Target, a DUF1806 domain-containing protein from Bacillales: MKPIVKDAVQQSLEQFLNQPVYIHLETTTGAYSAHRDPNNMTVVAYIRNAKVKYSQAKIKGQGPFRVGLKSEDGWIYAEGLTDFTIDENGALLLAGYLPGGKLAISLQISTDPFPV

Starting antibody Fv: VH: EVQLQQSGPELVQPGASVKISCKTSGYSSTVKAIHWVKQSHGKSLEWIGGIDVKKGTTSYKQSFKDKATLTVDKSSSTAYMELNSLTSEDSAVYYCATLHHNYWGQGTLVTVSA VL: DILLTQSPAILSVSPGERVSFSCRASQSVLSFLHWFQQRINGSPRLLIEYAKLRESGIPSRFSGSGSGTDFTLTINSVESEDIADYYCQQDRFLPLTFGSGTKLEIK

Predicted starting complex, target first:
């Protein structure tokens, strides 16, 4: 993972427009809260391999960043994003790290299903 | 990690064809594209074209459109480049590489003898 | 096609010196400019992605800067293993293009 280059993320988002893609979206703020206060309930929510088609996508901000994907009947949003990679399969992997290196959010987009 | 292993050096006659292979090993099923690059002795790198490993779709630099043919093996991530109607100007080292990453083959020397 | 003009063609320096490599694009490539090192008899090696992002395993003496049309690779203290040819490459537009290269020599 490397610091977000807005242009690179925007171009990658646009390469996925108007075709079926697989989405991984995960929040882990519960894990961060449990680490700081072990008595807090951990709340983890995620979507793995949801198949969507989006017609618009935009990355905004100066860091942390926000990505929005407009589907037919709704939107997918992820914010707090700090890092990205485009892997050898062409998948776009976005992550948001809190101070101290803890993962808080992940948004991943691919034309192929992610490993389960 | 990904490794790209190219076929060995070729010494060929003018007018012949040569087919260079580029085998992806390691986590090879996920490589999206293979690009091919020419480097003549003492000269810069020149992009020949690229091929999408899954779809087989190709793009070429215009100057190589009638010289090079890119294919992939449908059962593996092995990419091929065929160079036709060879002349001495085709003598070079040819590399395969992944699109945006630090994975390059070792190069294949093609020498077209007079 | 996007022309990448590298200057100078040859840099000849002593160990420990700071050096800079210039790459100028004939039109804007935004941040889509990458730097490669090629040692003698070696394959190209990615140093810097997206003008500024140092690749994993690349020494911190390497840095990149610029956007649009003007880009710079800098080695802040040259070492003997840095003897190589250096190329810029853009991938905003097809065909992908490389600069003519700058050879780094150690005196």
């Amino acid at each position: 993972m490397k610091p977000i280059v807005k242009d690179a993320v925007q171009q990658s988002l646009e390469q996925f427009l108007n075709q079926p893609v697989y989405i991984h979206l995960e929040t882990t703020t519960g894990a961060y809260s449990a680490h700081r206060d072990p008595n807090n309930m951990t709340v983890v929510a995620y979507i793995r391999n949801a198949k969507v088609k989006y017609s618009q996508a935009k990355i905004k901000g100066q860091g942390p960043f926000r990505v929005g994907l407009k589907s037919e009947d709704g939107w997918i949003y992820a914010e707090g994003l700090t890092d990205f990679t485009i892997d050898e399969n062409g998948a776009l992997l976005l992550a948001g790290y809190l101070p101290g290196g803890k993962l808080a959010i992940s948004l991943q987009i691919s034309t192929d299903p992610f490993p389960v | 990690e990904v490794q790209l292993q190219q076929s060995g050096p070729e010494l060929v006659q003018p007018g012949a064809s040569v087919k260079i292979s580029c085998k992806t090993s390691g986590y090879s099923s996920t490589v999206k594209a293979i690009h091919w690059v020419k480097q003549s002795h003492g000269k810069s790198l020149e992009w020949i074209g690229g091929i999408d490993v899954k779809k087989g779709t190709t793009s070429y630099k215009q100057s190589f459109k009638d010289k090079a043919t890119l294919t992939v093996d449908k059962s593996s991530s092995t990419a091929y480049m065929e160079l036709n109607s060879l002349t001495s100007e085709d003598s070079a080292v040819y590399y395969c590489a992944t699109l945006h990453h630090n994975y390059w083959g070792q190069g294949t020397l093609v020498t077209v003898s007079a | 096609d996007i022309l990448l003009t590298q200057s100078p063609a040859i840099l000849s320096v002593s160990p420990g010196e700071r050096v800079s490599f210039s790459c100028r694009a004939s039109q804007s490539v935004l941040s889509f400019l990458h730097w490669f090192q090629q040692r003698i008899n070696g394959s190209p090696r990615l140093l810097i992605e997206y003008a500024k992002l140092r690749e994993s395993g690349i020494p911190s003496r390497f840095s990149g800067s610029g956007s649009g049309t003007d880009f710079t690779l800098t080695i802040n203290s040259v070492e003997s293993e840095d003897i190589a040819d250096y190329y810029c490459q853009q991938d905003r537009f097809l065909p992908l293009t490389f600069g003519s290269g700058t050879k780094l020599e150690i005196k």

The site spanned a helix (Asp7, Ala8, Gln11), strand residues (Phe84, Ile86, Asp87, Gly90) and loops (Lys2, Pro3, Val5, Glu88, Asn89, Asp112). The light chain faced the helix, Lys2, Val5 and Phe84, while the heavy chain met Ile86 through Gly90 and Asp112. Binder residues carry H: or L: and are numbered sequentially along each chain; target residues have no prefix. All structures and binding outcomes here were predicted, not measured.

## Variant 1

After L:Phe32 changed to Tyr, the binder was predicted to hold the target far more loosely than the starting design did. This CDR-L1 ring had rested against Asp7, Ala8 and Gln11. No reliable binding arrangement emerged with Tyr, perhaps because its hydroxyl fitted poorly against the helix.

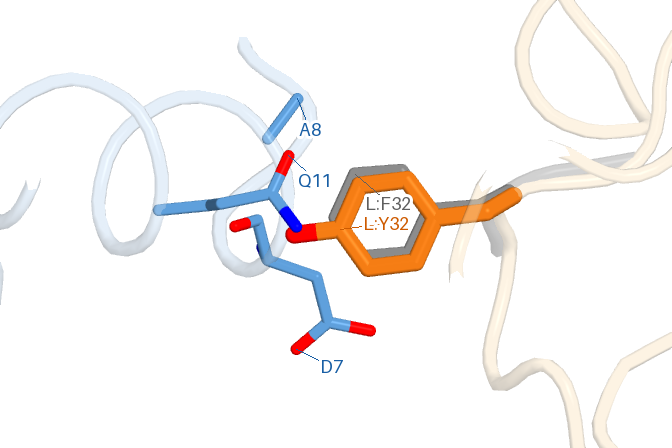
L:Phe32 to Tyr overlaid on the earlier pose, with the old side chain gray, the new one orange, and target Asp7, Ala8 and Gln11 blue. These views use one predicted model apiece and draw its polar contacts as dashes; the description keeps to bonds found in a majority of the models.

## Variant 2

As a result of changing L:Phe32 to Val, predicted affinity fell sharply. The complex could not be modelled with confidence. Val kept the nonpolar character but probably could not cover the helix as the ring had.

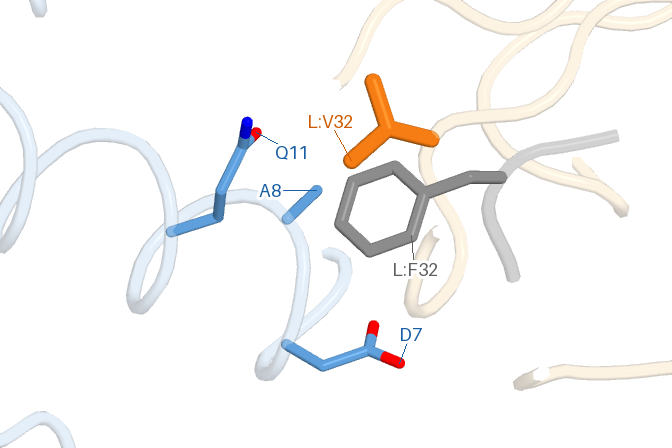
L:Phe32 to Val beside Asp7, Ala8 and Gln11.

## Variant 3

L:Ser31 to Asn was a large loss for predicted binding. This CDR-L1 serine had hydrogen-bonded to Asp7, and the variant had no dependable pose. Asn can also donate hydrogen bonds, but may have been too long here.

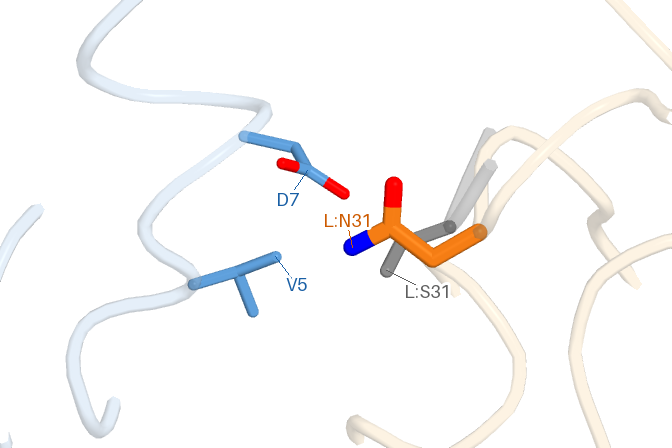
L:Ser31 to Asn overlaid on the earlier pose near Val5 and Asp7.

## Variant 4

When L:Phe32 became Glu, modelled binding went down steeply. Its placement on the target became uncertain. Glu removed the ring and probably brought negative charge against Asp7 and nonpolar Ala8.

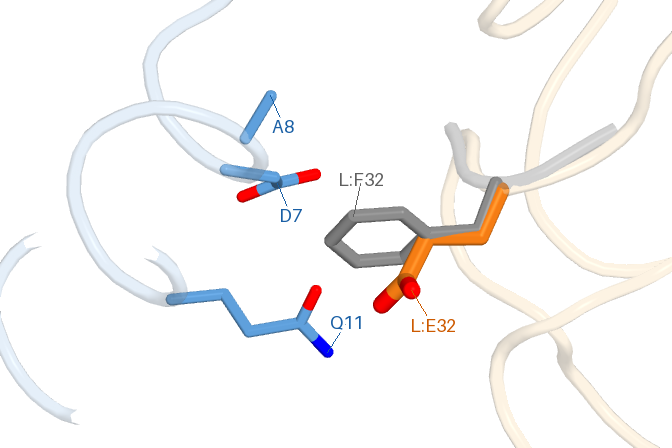
L:Phe32 to Glu overlaid on the earlier pose by Asp7, Ala8 and Gln11.

## Variant 5

After H:Lys54 to His, H:His101 to Ile, L:Phe32 to Met and L:Tyr50 to Ile, the predicted hold was far looser. Besides the helix-packing ring, this replaced H:Lys54's links to Asn89 and Asp112, H:His101's contacts along Ile86 to Glu88, and L:Tyr50's packing against Val5, Ala8 and Phe84. No credible pose remained, and no single change could be blamed.

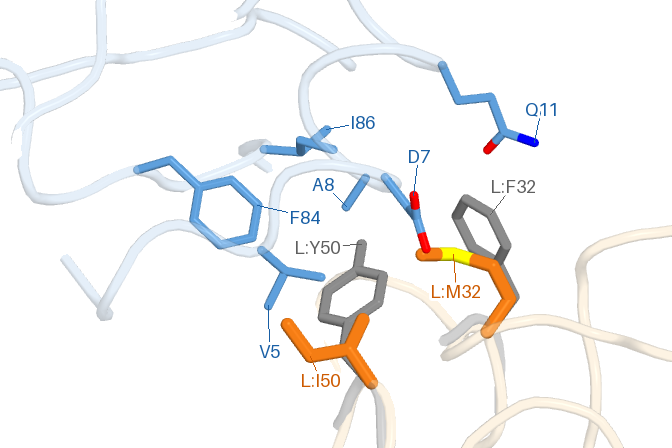
L:Tyr50 to Ile and L:Phe32 to Met overlaid on the earlier pose near Val5, Ala8, Gln11 and Phe84.

## Variant 6

As a result of changing L:Leu30 to Glu, predicted affinity increased. Both side chains lay against Asp7 from CDR-L1, but Glu added a nearby like charge, which would ordinarily repel. The contacts did not explain the gain. This variant became the current lead.

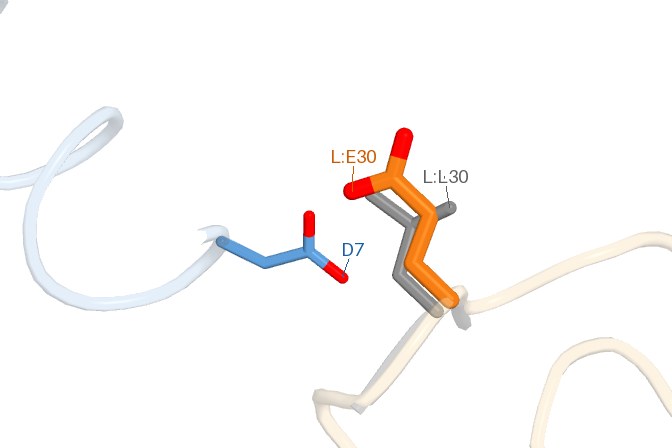
L:Leu30 to Glu next to Asp7.

## Variant 7

Together, H:Ala33 to Ile, H:His100 to Asn, H:His101 to Phe and L:Leu96 to His were a gain for predicted binding. In CDR-H3, the hydrogen bond to Ile86's backbone passed from H:His101 to H:Asn100, while H:Thr98 and the H:Leu99 backbone gained hydrogen bonds to Glu88. H:Phe101, H:Ile33 and L:His96 made no lasting target contact, and L:Ser31 lost its packing against Asp7.

Better polar pairing around Glu88 plausibly helped, though no change could be credited alone. All four were carried into the current lead.

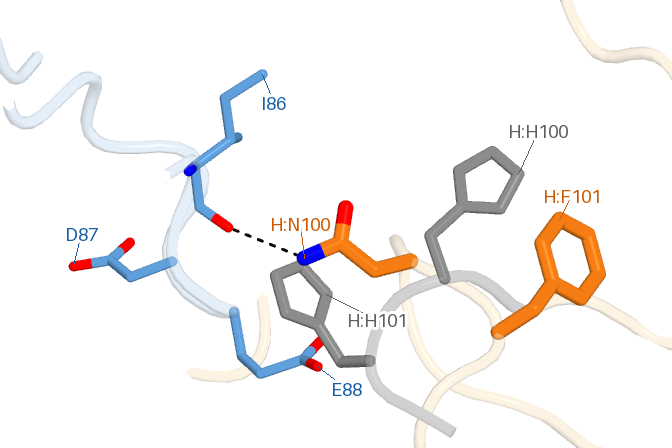
H:His100 to Asn and H:His101 to Phe beside Ile86, Asp87 and Glu88.

## Variant 8

When L:Asp91 became Asn, computed binding went up. Neither residue at this CDR-L3 position touched the target consistently, but the H:Asn100 backbone gained a hydrogen bond to Glu88. Removing the charge may have helped CDR-H3 settle around that glutamate. This became the current lead.

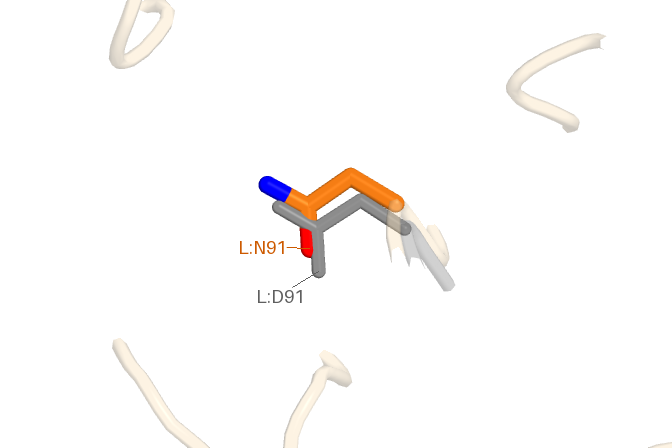
L:Asp91 to Asn, with no target residue close enough to draw.

## Variant 9

After L:His96 changed to Tyr, the binder was predicted to hold on about as tightly as the current lead. Neither ring at this CDR-L3 position engaged the target steadily, which probably explained the tolerance. His was kept.

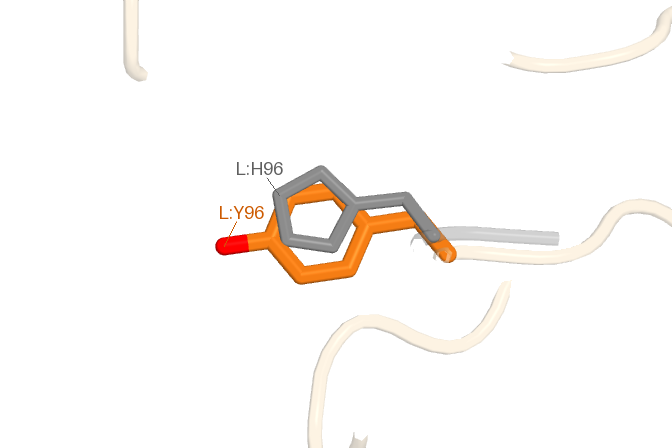
L:His96 to Tyr, with no target residue near enough to show.

## Variant 10

As a result of changing H:Asn102 to Lys, predicted affinity dropped greatly. Asn had only grazed Glu88, and although Lys might have paired with that acid, no trustworthy pose emerged. The longer side chain may have disturbed CDR-H3's shape.

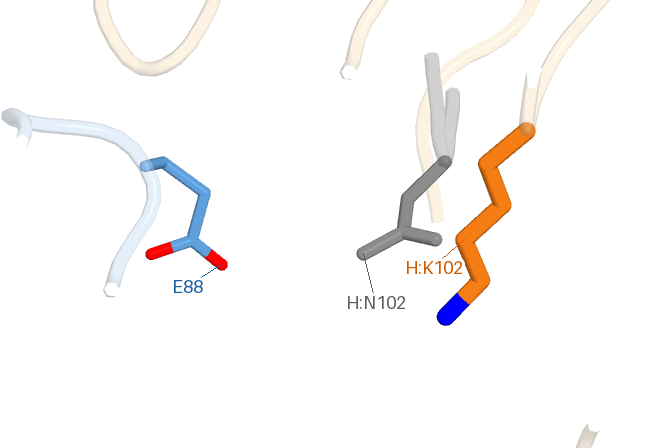
H:Asn102 to Lys near Glu88.

## Variant 11

H:Asn100 to Asp was a major loss for predicted binding. Asn had hydrogen-bonded to the Ile86 backbone and, through its own backbone, to Glu88; Asp merely brushed Ile86. H:Thr98's packing and H:Leu99's hydrogen bond with Glu88 also went, as did a salt bridge from L:Glu55 to Lys2. Asp lacks the amide donor and probably repelled the acidic Asp87 and Glu88.

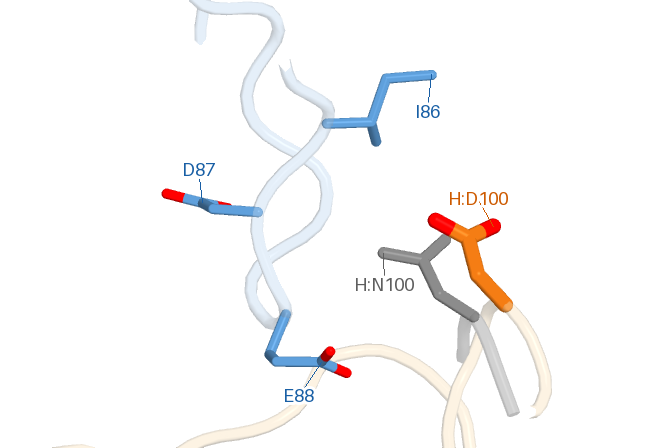
H:Asn100 to Asp beside Ile86, Asp87 and Glu88.

## Variant 12

When H:Thr98 became His, modelled binding went down. His still lay against Glu88 but lost Thr's hydrogen bond, and the H:Leu99 and H:Asn100 backbones lost theirs. H:Lys54 regained a hydrogen bond to Asn89, evidently too little compensation. The bulkier ring probably displaced Glu88 from the loop.

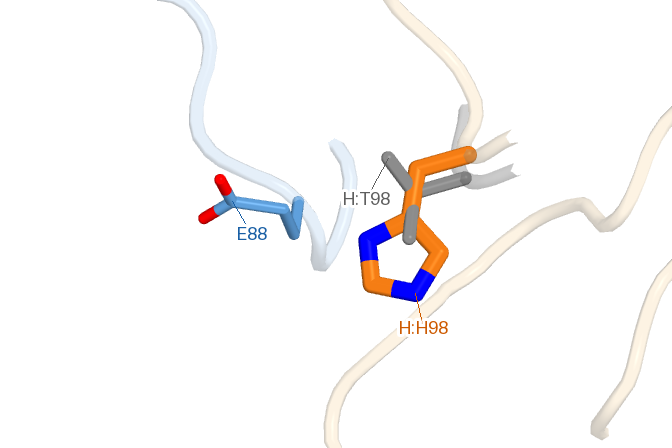
H:Thr98 to His against Glu88.

## Variant 13

After L:Tyr50 changed to Phe, the predicted hold was looser than the current lead's. This CDR-L2 ring still covered Val5, Ala8 and Phe84, though H:Thr98 stopped packing against Glu88. The hydroxyl apparently mattered, but the contacts did not show how.

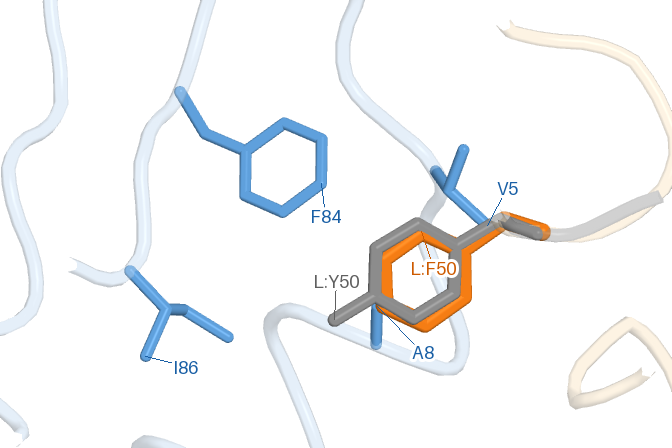
L:Tyr50 to Phe among Val5, Ala8, Phe84 and Ile86.

## Variant 14

With L:Glu30 changed to Asp, predicted affinity held about level. The shorter acid no longer packed against Asp7 but kept its like charge nearby, suggesting that this packing contributed little. Glu stayed.

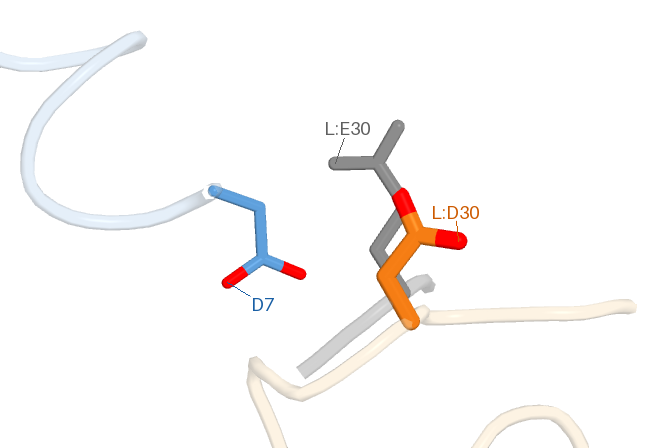
L:Glu30 to Asp near Asp7.

## Variant 15

Combined, H:Val31 to Pro, H:Lys32 to Thr, H:Leu99 to Phe and L:Tyr50 to Ala were a heavy loss for predicted binding. In CDR-H1, H:Val31 had skimmed Glu88, while H:Lys32 had bonded backbone to backbone with it and leaned on Asn89. H:Leu99 had also held Glu88, and Ala removed L:Tyr50's ring from its nonpolar patch. The pose became unreliable, and the individual effects could not be separated.

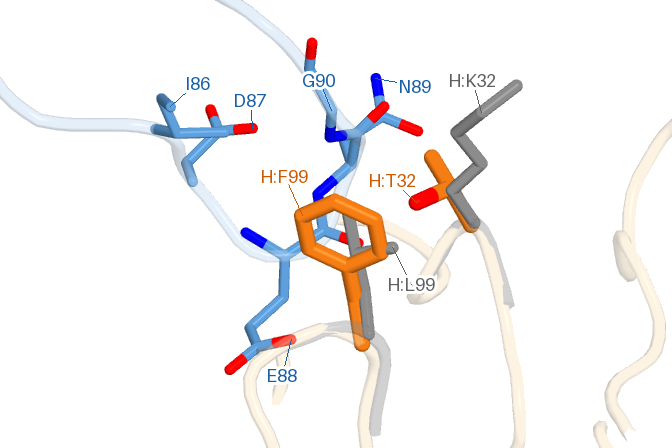
H:Lys32 to Thr and H:Leu99 to Phe overlaid on the earlier pose along Ile86 to Gly90.

## Variant 16

When L:Leu53 became Ile, computed binding stayed roughly put. This CDR-L2 position kept its packing against Lys2 and Val5 but lost Phe84, and L:Glu55 lost its salt bridge to Lys2. Those lost contacts seemed dispensable here, but Leu was retained.

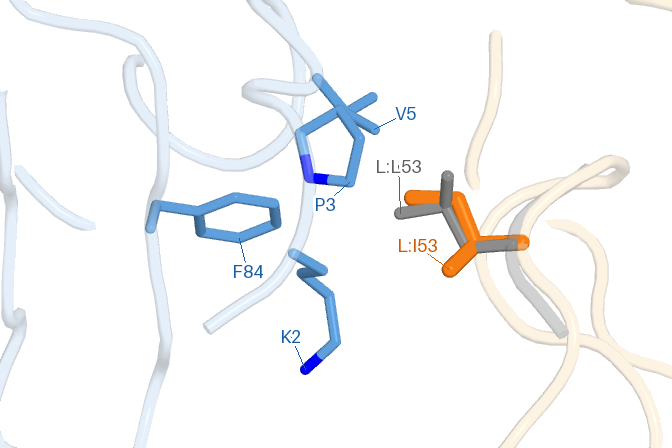
L:Leu53 to Ile beside Lys2, Pro3, Val5 and Phe84.

## Variant 17

After H:Leu99 changed to Pro, the binder was predicted to hold on more loosely than the current lead. Proline has no backbone NH, which probably explained the lost hydrogen bond to Glu88. It only just reached that residue, and H:Thr98 and H:Asn100 also lost contacts there.

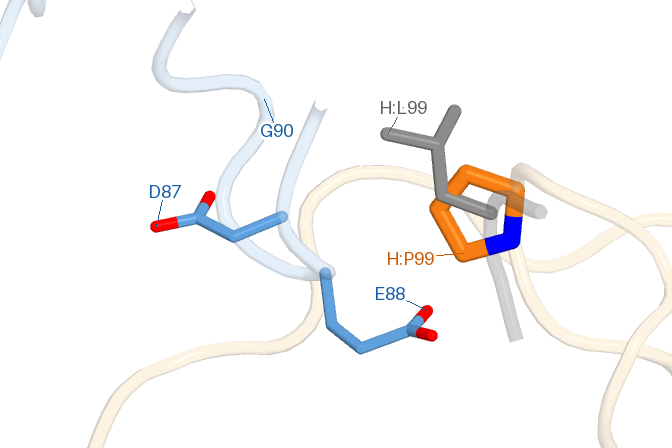
H:Leu99 to Pro near Asp87, Glu88 and Gly90.

## Variant 18

As a result of changing H:Asn102 to Tyr, predicted affinity decreased sharply. The faint contact with Glu88 gave way to an unresolved pose. As with Lys, a larger side chain may have distorted CDR-H3.

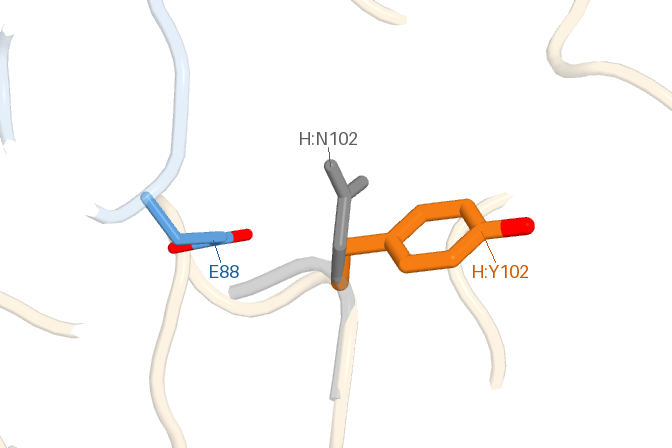
H:Asn102 to Tyr overlaid on the earlier pose near Glu88.

## The final design and the target's preferences

Variant 8 was the best overall, with a confidently modelled interface and far better predicted binding than the start. It carried H:Ile33, H:Asn100, H:Phe101, L:Glu30, L:Asn91 and L:His96.

Final sequences: VH: EVQLQQSGPELVQPGASVKISCKTSGYSSTVKIIHWVKQSHGKSLEWIGGIDVKKGTTSYKQSFKDKATLTVDKSSSTAYMELNSLTSEDSAVYYCATLNFNYWGQGTLVTVSA VL: DILLTQSPAILSVSPGERVSFSCRASQSVESFLHWFQQRINGSPRLLIEYAKLRESGIPSRFSGSGSGTDFTLTINSVESEDIADYYCQQNRFLPHTFGSGTKLEIK

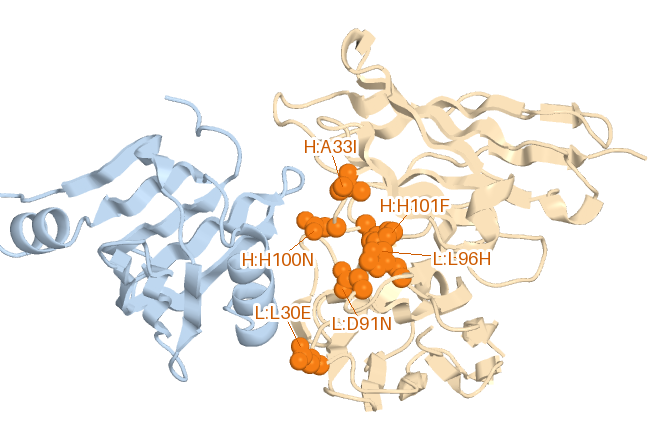
The final complex, with the target pale blue, the binder pale orange and side chains changed from the start as orange spheres.

The predictions favored surrounding Glu88 with neutral hydrogen-bonding groups: the small H:Thr98 side chain and the backbones of H:Leu99 and H:Asn100, with the latter's amide reaching Ile86. H:Lys32 and H:Tyr103 completed that setting, and H:Lys54 paired with Asp112.

On the light chain, they favored Phe at L:32 against the helix, Ser at L:31 bonding to Asp7, and Tyr at L:50 over Val5, Ala8 and Phe84. L:Glu49 and L:Glu55 paired with Lys2. Either acid suited L:30, Leu or Ile suited L:53, and Asn outperformed Asp at L:91.

The predictions argued against replacing L:Phe32, lengthening L:Ser31, removing L:Tyr50's hydroxyl, or giving CDR-H3 an acid at H:100, proline at H:99, or extra bulk at H:98 or H:102.